Designing a nanobody against D-ribose pyranase

The target is D-ribose pyranase from Eubacteriales.

Target sequence: MYNDAVLNGDLNRVLGNMRHTDRLCIADCGLPIPDGVEVIDLSLKMGEPSFLAVLDVVLEHFGVEKIFLASETENMNGALYEQLQKRFSATPCETMPHEDFKKLSATCRAIVRTGENTAYANLILQSSCIF

Starting nanobody, numbered sequentially rather than by an antibody scheme: QVQLQESGGGLVQTGGSLRLSCKASGRTSSIYTMAWSRQAPGKQREFVASIFFGDDTTYYSGSVKGRFTVSRDNAKETVYLQMNDLKPEDSAVYYCAAYTVGRRGGIPFFGLYWGRGTQVTVSS

This is the structural model for those sequences.
Amino acid sequence: MYNDAVLNGDLNRVLGNMRHTDRLCIADCGLPIPDGVEVIDLSLKMGEPSFLAVLDVVLEHFGVEKIFLASETENMNGALYEQLQKRFSATPCETMPHEDFKKLSATCRAIVRTGENTAYANLILQSSCIF
Amino acid sequence: QVQLQESGGGLVQTGGSLRLSCKASGRTSSIYTMAWSRQAPGKQREFVASIFFGDDTTYYSGSVKGRFTVSRDNAKETVYLQMNDLKPEDSAVYYCAAYTVGRRGGIPFFGLYWGRGTQVTVSS
Repeated sequence: MYNDAVLNGDLNRVLGNMRHTDRLCIADCGLPIPDGVEVIDLSLKMGEPSFLAVLDVVLEHFGVEKIFLASETENMNGALYEQLQKRFSATPCETMPHEDFKKLSATCRAIVRTGENTAYANLILQSSCIF
Repeated sequence: QVQLQESGGGLVQTGGSLRLSCKASGRTSSIYTMAWSRQAPGKQREFVASIFFGDDTTYYSGSVKGRFTVSRDNAKETVYLQMNDLKPEDSAVYYCAAYTVGRRGGIPFFGLYWGRGTQVTVSS
């Protein structure tokens, strides 16, 4: 039974190699992907897998210290924003304009591309110290 | 399993102070961060403050920075939230949270545990 591990080999490898302060971006299907950043493309078709489905798998295997979110998400995707608040109510959050979010995404160890097709459905997770 | 027990809530006047405590029990060696969150009626639970056990790094929400201080004792099983210069908008149920890490087959697994909360009411 493989219910304890992520089956996608690239995602499993990236999650297992995260170090303190390393960042992982989980992106909607439309986020521009910078050159030089590893992309784990999980998109299957429009809407699948959803952003939240991927996020929930990642959170089982990712110790989050801090999150980063585009400031546009609250106003332009309020339903997703509420779901993020529920998941991260014990986690510090920094918001920034989407243009700055895109620049920050270029510094991530990897970007996980989902099939999510709603606006501004992107999140950067910063890894915690877990000695 | 981790269990969290908050205490120290109550009624206080604007400008006053309170100190909340949260004692962790059970598998406390798995805890790497403890946090405080709050929920006012009709609102979602929101982050207030956190302290990381590895290096005592702290974070605060913008609404409480400079007024609240999170700390922990030497035994590392109790965290505190010192709340100064309290305002009516600080009225909420305050919850303690613990982030944990364990391993299964060499793979880290992360958990989040919540206390039952303690009421803080700031009168105008």

All structures and binding outcomes here are computed predictions, and none has been checked by experiment.

1. The first replacement is Y99F in the binder's CDR3, where the tyrosine rests against target A90 and hydrogen bonds to target T91. If Y99F is tested, it is predicted to come out far behind the starting design. The variant has no reliable bound pose, so its contacts can't be read. Phenylalanine keeps the ring and drops only the hydroxyl, which suggests that the bond to T91 matters a good deal.

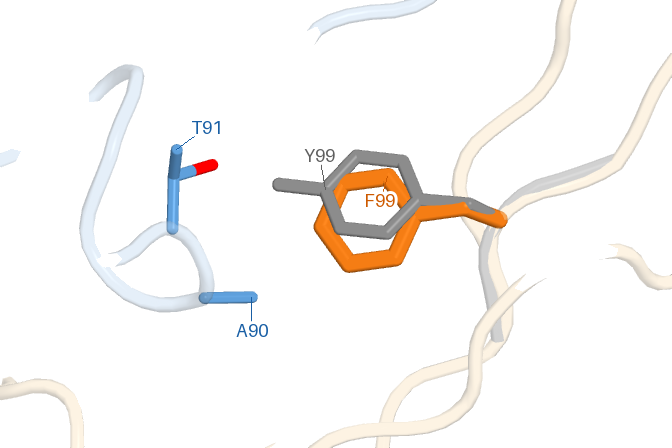
Y99F overlaid on the earlier pose near target A90 and T91, with the old side chain gray, the new one orange and target residues blue. Dashes in these pictures mark polar contacts in a single prediction; some don't hold up in repeat predictions, and the text doesn't count them.

2. R103Y, also made on the starting design, changes a CDR3 arginine that has no lasting contact with the target. The predicted effect on binding is strongly detrimental. No convincing complex emerges, and the contacts don't explain why. The arginine may influence the loop's shape or charge, but that is a guess.

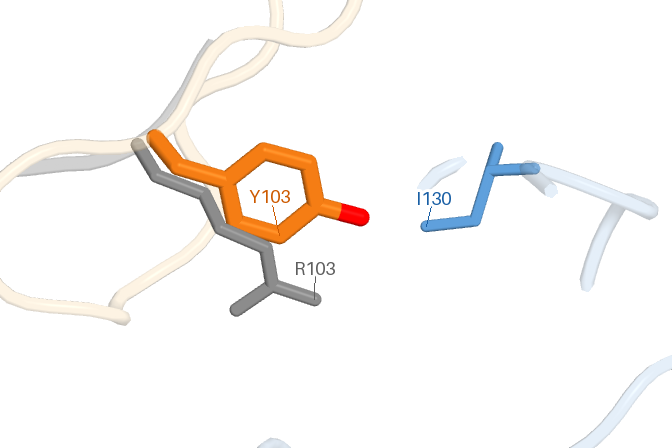
R103Y overlaid on the earlier pose, with target I130.

3. Y59T is in CDR2, where the tyrosine hydrogen bonds to target E65 and lies against both E65 and P92. A quick pass on the prediction says Y59T hurts binding badly. The binder can't be placed with any certainty. Threonine still has a hydroxyl, but it is probably too short to reach the glutamate or cover the proline as the ring does.

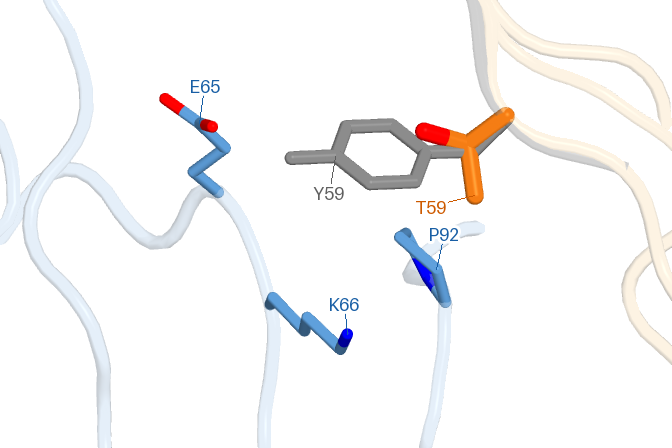
Y59T overlaid on the earlier pose, with target E65, K66 and P92.

4. F110K replaces a CDR3 phenylalanine that sits against target H61, F62, G63 and I130 while its backbone hydrogen bonds to that of target E60. If the binder takes on F110K, its engagement with the target is expected to be severely impaired. The lysine bonds to the backbone of target L59 and F62 and still touches F62, but the other contacts go, as does the salt bridge from binder R104 to target D4. The new polar bonds apparently don't make up for the lost packing and backbone pairing.

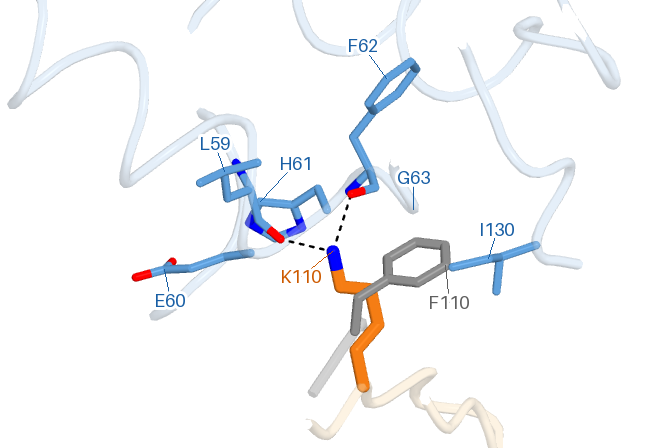
F110K with target L59, E60, H61, F62, G63 and I130.

5. A35V enlarges a CDR1 alanine that touches target A90. Adding A35V to the binder should make predicted binding much weaker. The variant settles into no dependable pose. Alanine against alanine allows a very close approach, and a branched valine likely needs more room than this spot offers.

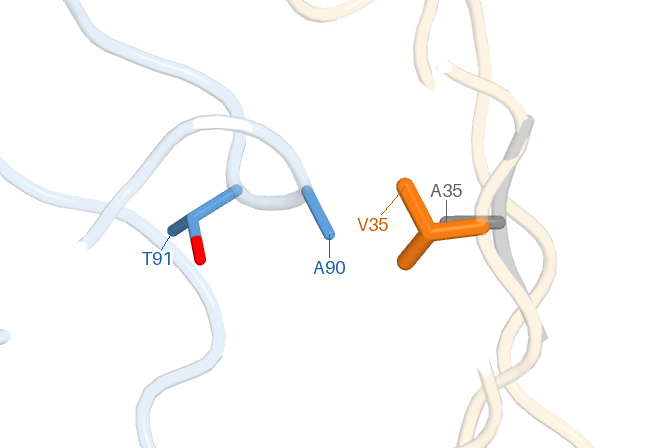
A35V overlaid on the earlier pose, with target A90 and T91.

6. Y32K changes the CDR1 tyrosine that leans on target S128 and I130. Binding after Y32K is predicted to be far weaker. There is no trustworthy complex to inspect, but a flexible, charged lysine is plausibly a poor substitute for a broad ring next to the hydrophobic I130.

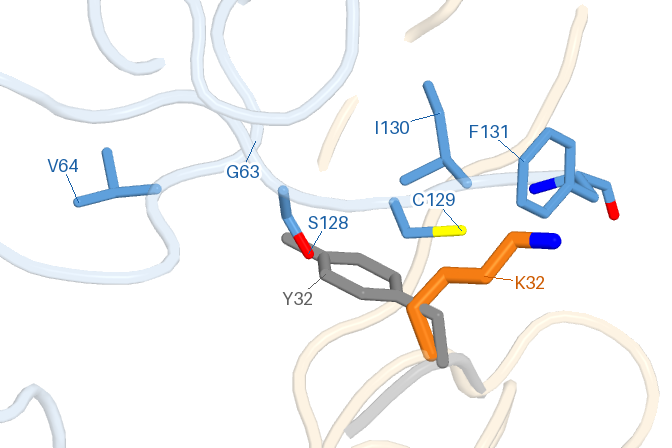
Y32K overlaid on the earlier pose, with target G63, V64 and S128 through F131.

7. This variant combines A35V, at the binder's contact with target A90, and Y59M, at its contact with target E65 and P92. If the pair is tested, it is expected to finish well behind the starting design. The bound arrangement is uncertain. Methionine can't reproduce the tyrosine's hydrogen bond to E65, but A35V is already very damaging alone, so the cost of Y59M can't be separated out.

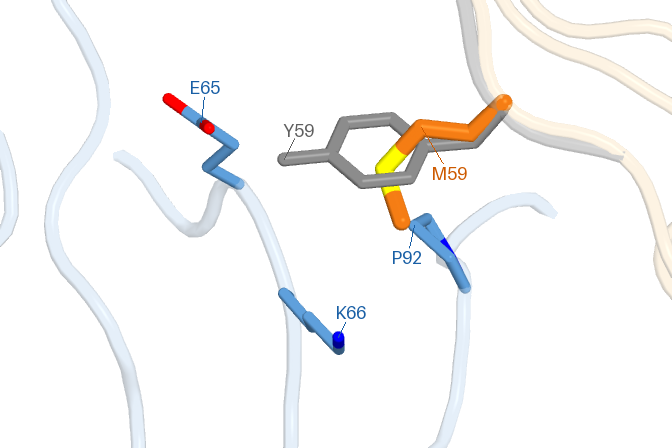
Y59M overlaid on the earlier pose, with target E65, K66 and P92.

8. F52Y and Y59N come together in CDR2. Binder F52 only grazes target E65 and S128, while Y59 bonds to E65 and covers target P92. The computed effect on binding is very unfavorable, and the starting design remains the best design so far. No clear pose results. Losing the long aromatic side chain at 59 would fit what Y59T shows, though F52Y may contribute too.

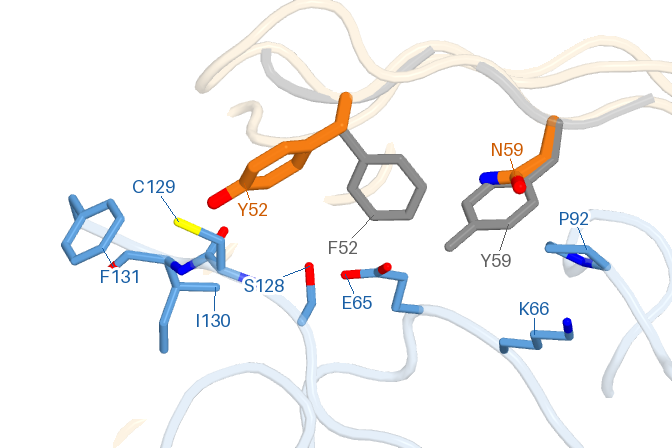
Y59N and F52Y overlaid on the earlier pose, with target E65, K66, P92 and S128 through F131.

9. F109H and F110V change neighbors in CDR3. Binder F109 just brushes target E60, whereas F110 pairs with the E60 backbone and touches target H61, F62, G63 and I130. On a quick pass, the pair seems to help predicted binding, and this becomes the best design so far. H109 now rests on target D4. V110 keeps the backbone bond and sits against E60, H61 and F62, while binder Y32 picks up G63. Unlike lysine, a compact nonpolar valine may suit this patch without disturbing the backbone pairing, but neither replacement can take the credit alone.

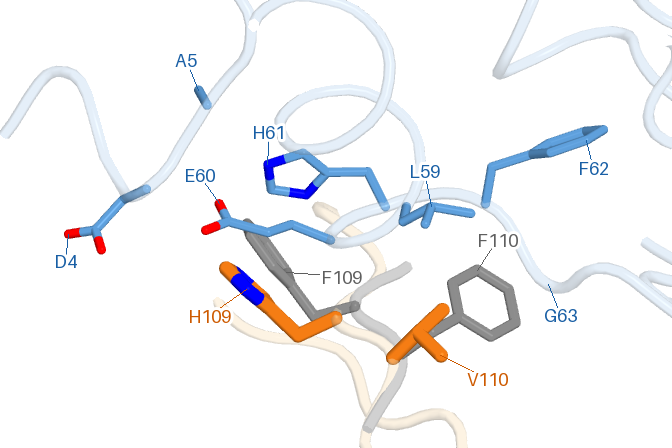
F110V and F109H with target D4, A5 and L59 through G63.

10. With H109 and V110 carried forward, A97N and Y99W are made in CDR3. Binder A97 hardly reaches target A90, and Y99 touches A90 and bonds to target T91. If the binder takes on both, its modelled engagement is greatly impaired. The variant has no well-defined position on the target. Both side chains grow, which may crowd A90, and tryptophan lacks the hydroxyl that Y99F also removes. Either change could be responsible.

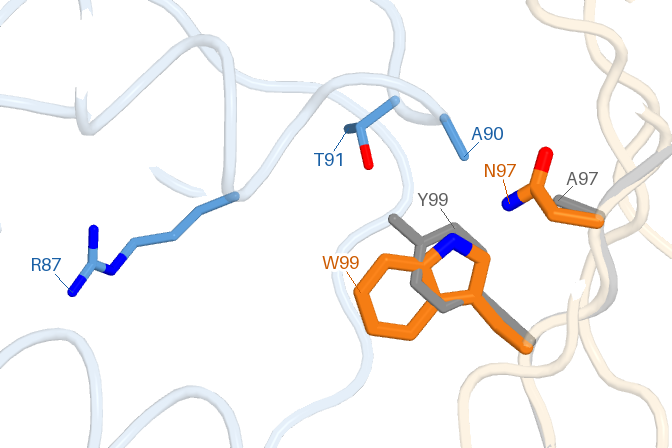
Y99W and A97N overlaid on the earlier pose, with target R87, A90 and T91.

11. F52Q replaces a CDR2 ring that, in the best design so far, lies against target H20, E65, S128 and I130. Adding F52Q is predicted to make binding tighter, and the replacement is kept. Q52 touches only E65, and binder V110 loses its contact with target H61, so the contacts alone don't explain the gain. One possibility is that a flexible polar side chain is more comfortable than a hydrophobic ring beside the charged E65.

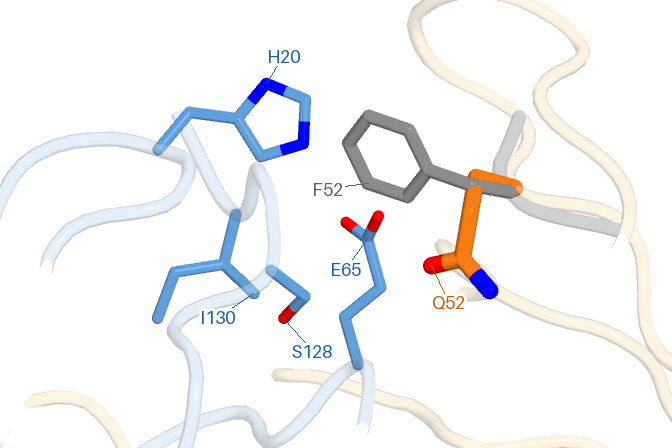
F52Q with target H20, E65, S128 and I130.

12. On the design carrying Q52, H109 and V110, Y32W enlarges the CDR1 ring that covers target G63, S128 and I130. Predicted binding after Y32W is about the same, so the tyrosine stays. Tryptophan keeps those contacts and adds target V64. Taken with Y32K, this suggests that the position needs an aromatic face, with little to gain from a bigger one.

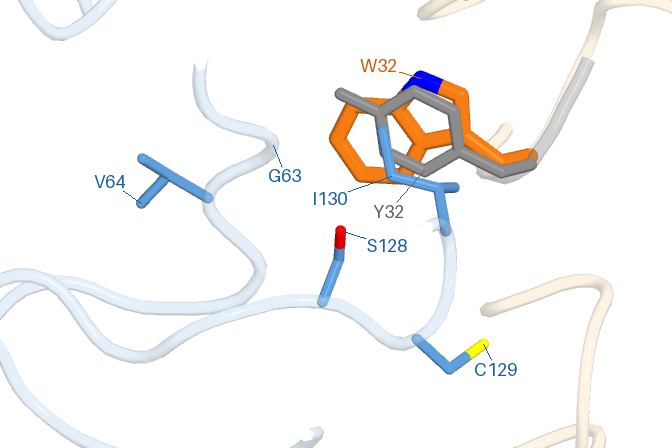
Y32W with target G63, V64, S128, C129 and I130.

13. Q52E is paired with R104Y. Binder Q52 touches target E65, and R104 in CDR3 forms a salt bridge with target D4. If this variant is tested, it is predicted to come out roughly level with the best design so far, and it isn't adopted. E52 gains a hydrogen bond to target S128 but puts its negative charge next to E65, while Y104 makes no persistent contact. Gains and losses may cancel, or each may be small. Either way, the salt bridge looks dispensable in this setting.

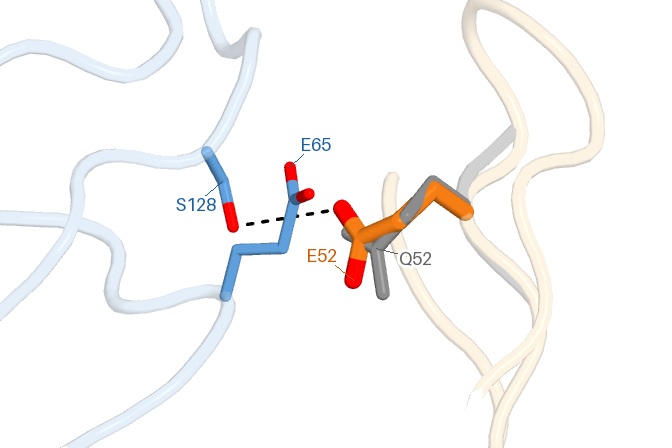
Q52E with target E65 and S128.

14. Q52R puts a positive charge where the binder's glutamine meets target E65. The predicted effect on binding is essentially neutral, and Q52 stays. The arginine forms a salt bridge with E65, lies against target H20, and hydrogen bonds to H20 and target S128. Elsewhere, binder Y32 bonds to the backbone of target V64, binder Y99 touches V64, and binder R103 bonds to the backbone of target G16. These additions bring no clear benefit, perhaps because polar groups must give up bonds to water to make them.

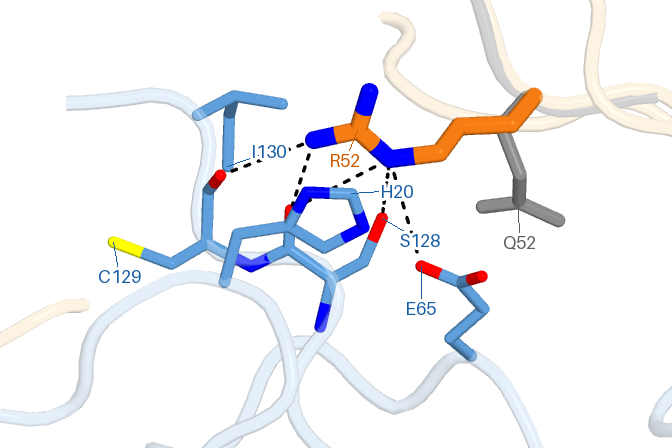
Q52R with target H20, E65, S128, C129 and I130.

15. H109N replaces the CDR3 histidine that rests on target D4. A quick pass on H109N finds it about neutral for computed binding, so it isn't carried forward. N109 only skims target E60 and H61, while binder Q52 gains a hydrogen bond to target S128 and binder I107 reaches target N12 and L15. The histidine's contact with D4 seems either minor or easily offset by small shifts elsewhere.

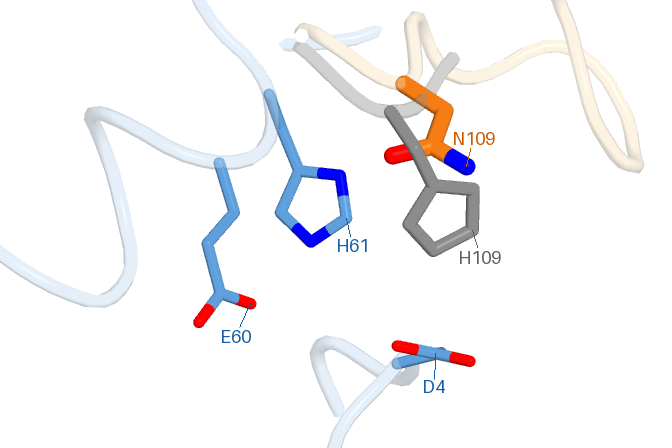
H109N with target D4, E60 and H61.

16. This variant combines D55N with H109N. Binder D55 in CDR2 sits at the fringe of target H20, and H109 touches target D4. If the binder takes on both, its engagement is predicted to be more or less preserved, and neither is kept. N55 stays marginal at H20, as does N109 at target E60 and H61. Binder Q52 again bonds to target S128, and binder I107 now meets target V6 and H61. Since H109N alone is also neutral, the charge at 55 probably matters little.

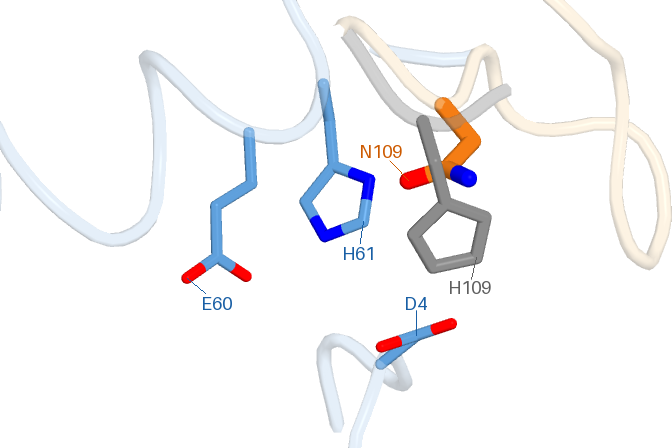
H109N in the variant that also carries D55N, with target D4, E60 and H61.

The best design overall is variant 11, which carries F52Q, F109H and F110V. It is predicted to bind far better than the starting nanobody, and its interface is modelled with confidence.

Final sequence: QVQLQESGGGLVQTGGSLRLSCKASGRTSSIYTMAWSRQAPGKQREFVASIQFGDDTTYYSGSVKGRFTVSRDNAKETVYLQMNDLKPEDSAVYYCAAYTVGRRGGIPHVGLYWGRGTQVTVSS

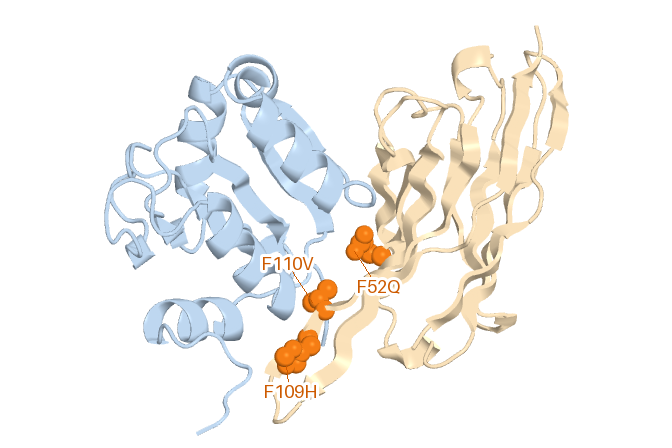
The whole final complex, with the target pale blue, the binder pale orange and the side chains that differ from the start as orange spheres.

The predictions favor a binder that holds the target's S89 to P92 loop closely. That means a small alanine at binder 35 against target A90, a tyrosine at 99 whose hydroxyl reaches target T91, and a tyrosine at 59 spanning target E65, K66 and P92. The binder's framework also meets this loop, with S37 and F47 bonding to the S89 backbone and R45 and W114 resting on S89 and A90, although no variant probes those positions.

Elsewhere, the predictions favor an aromatic residue at binder 32, either tyrosine or tryptophan, over target G63, S128 and I130. Binder 110 does well with a nonpolar side chain and its backbone paired to target E60, and valine there together with H109 beats the original phenylalanines. At binder 52, glutamine is preferred to phenylalanine, and arginine does about as well as glutamine. Positions 55, 104 and 109 show some latitude in the combinations tried.

The changes to avoid, as modelled, are lysine at 32 or 110, extra bulk at 35, loss of the tyrosine at 59 or 99, and R103Y, which is costly even though the arginine has no steady contact in the starting design. Extra contacts alone are a poor guide to better predicted binding on this target.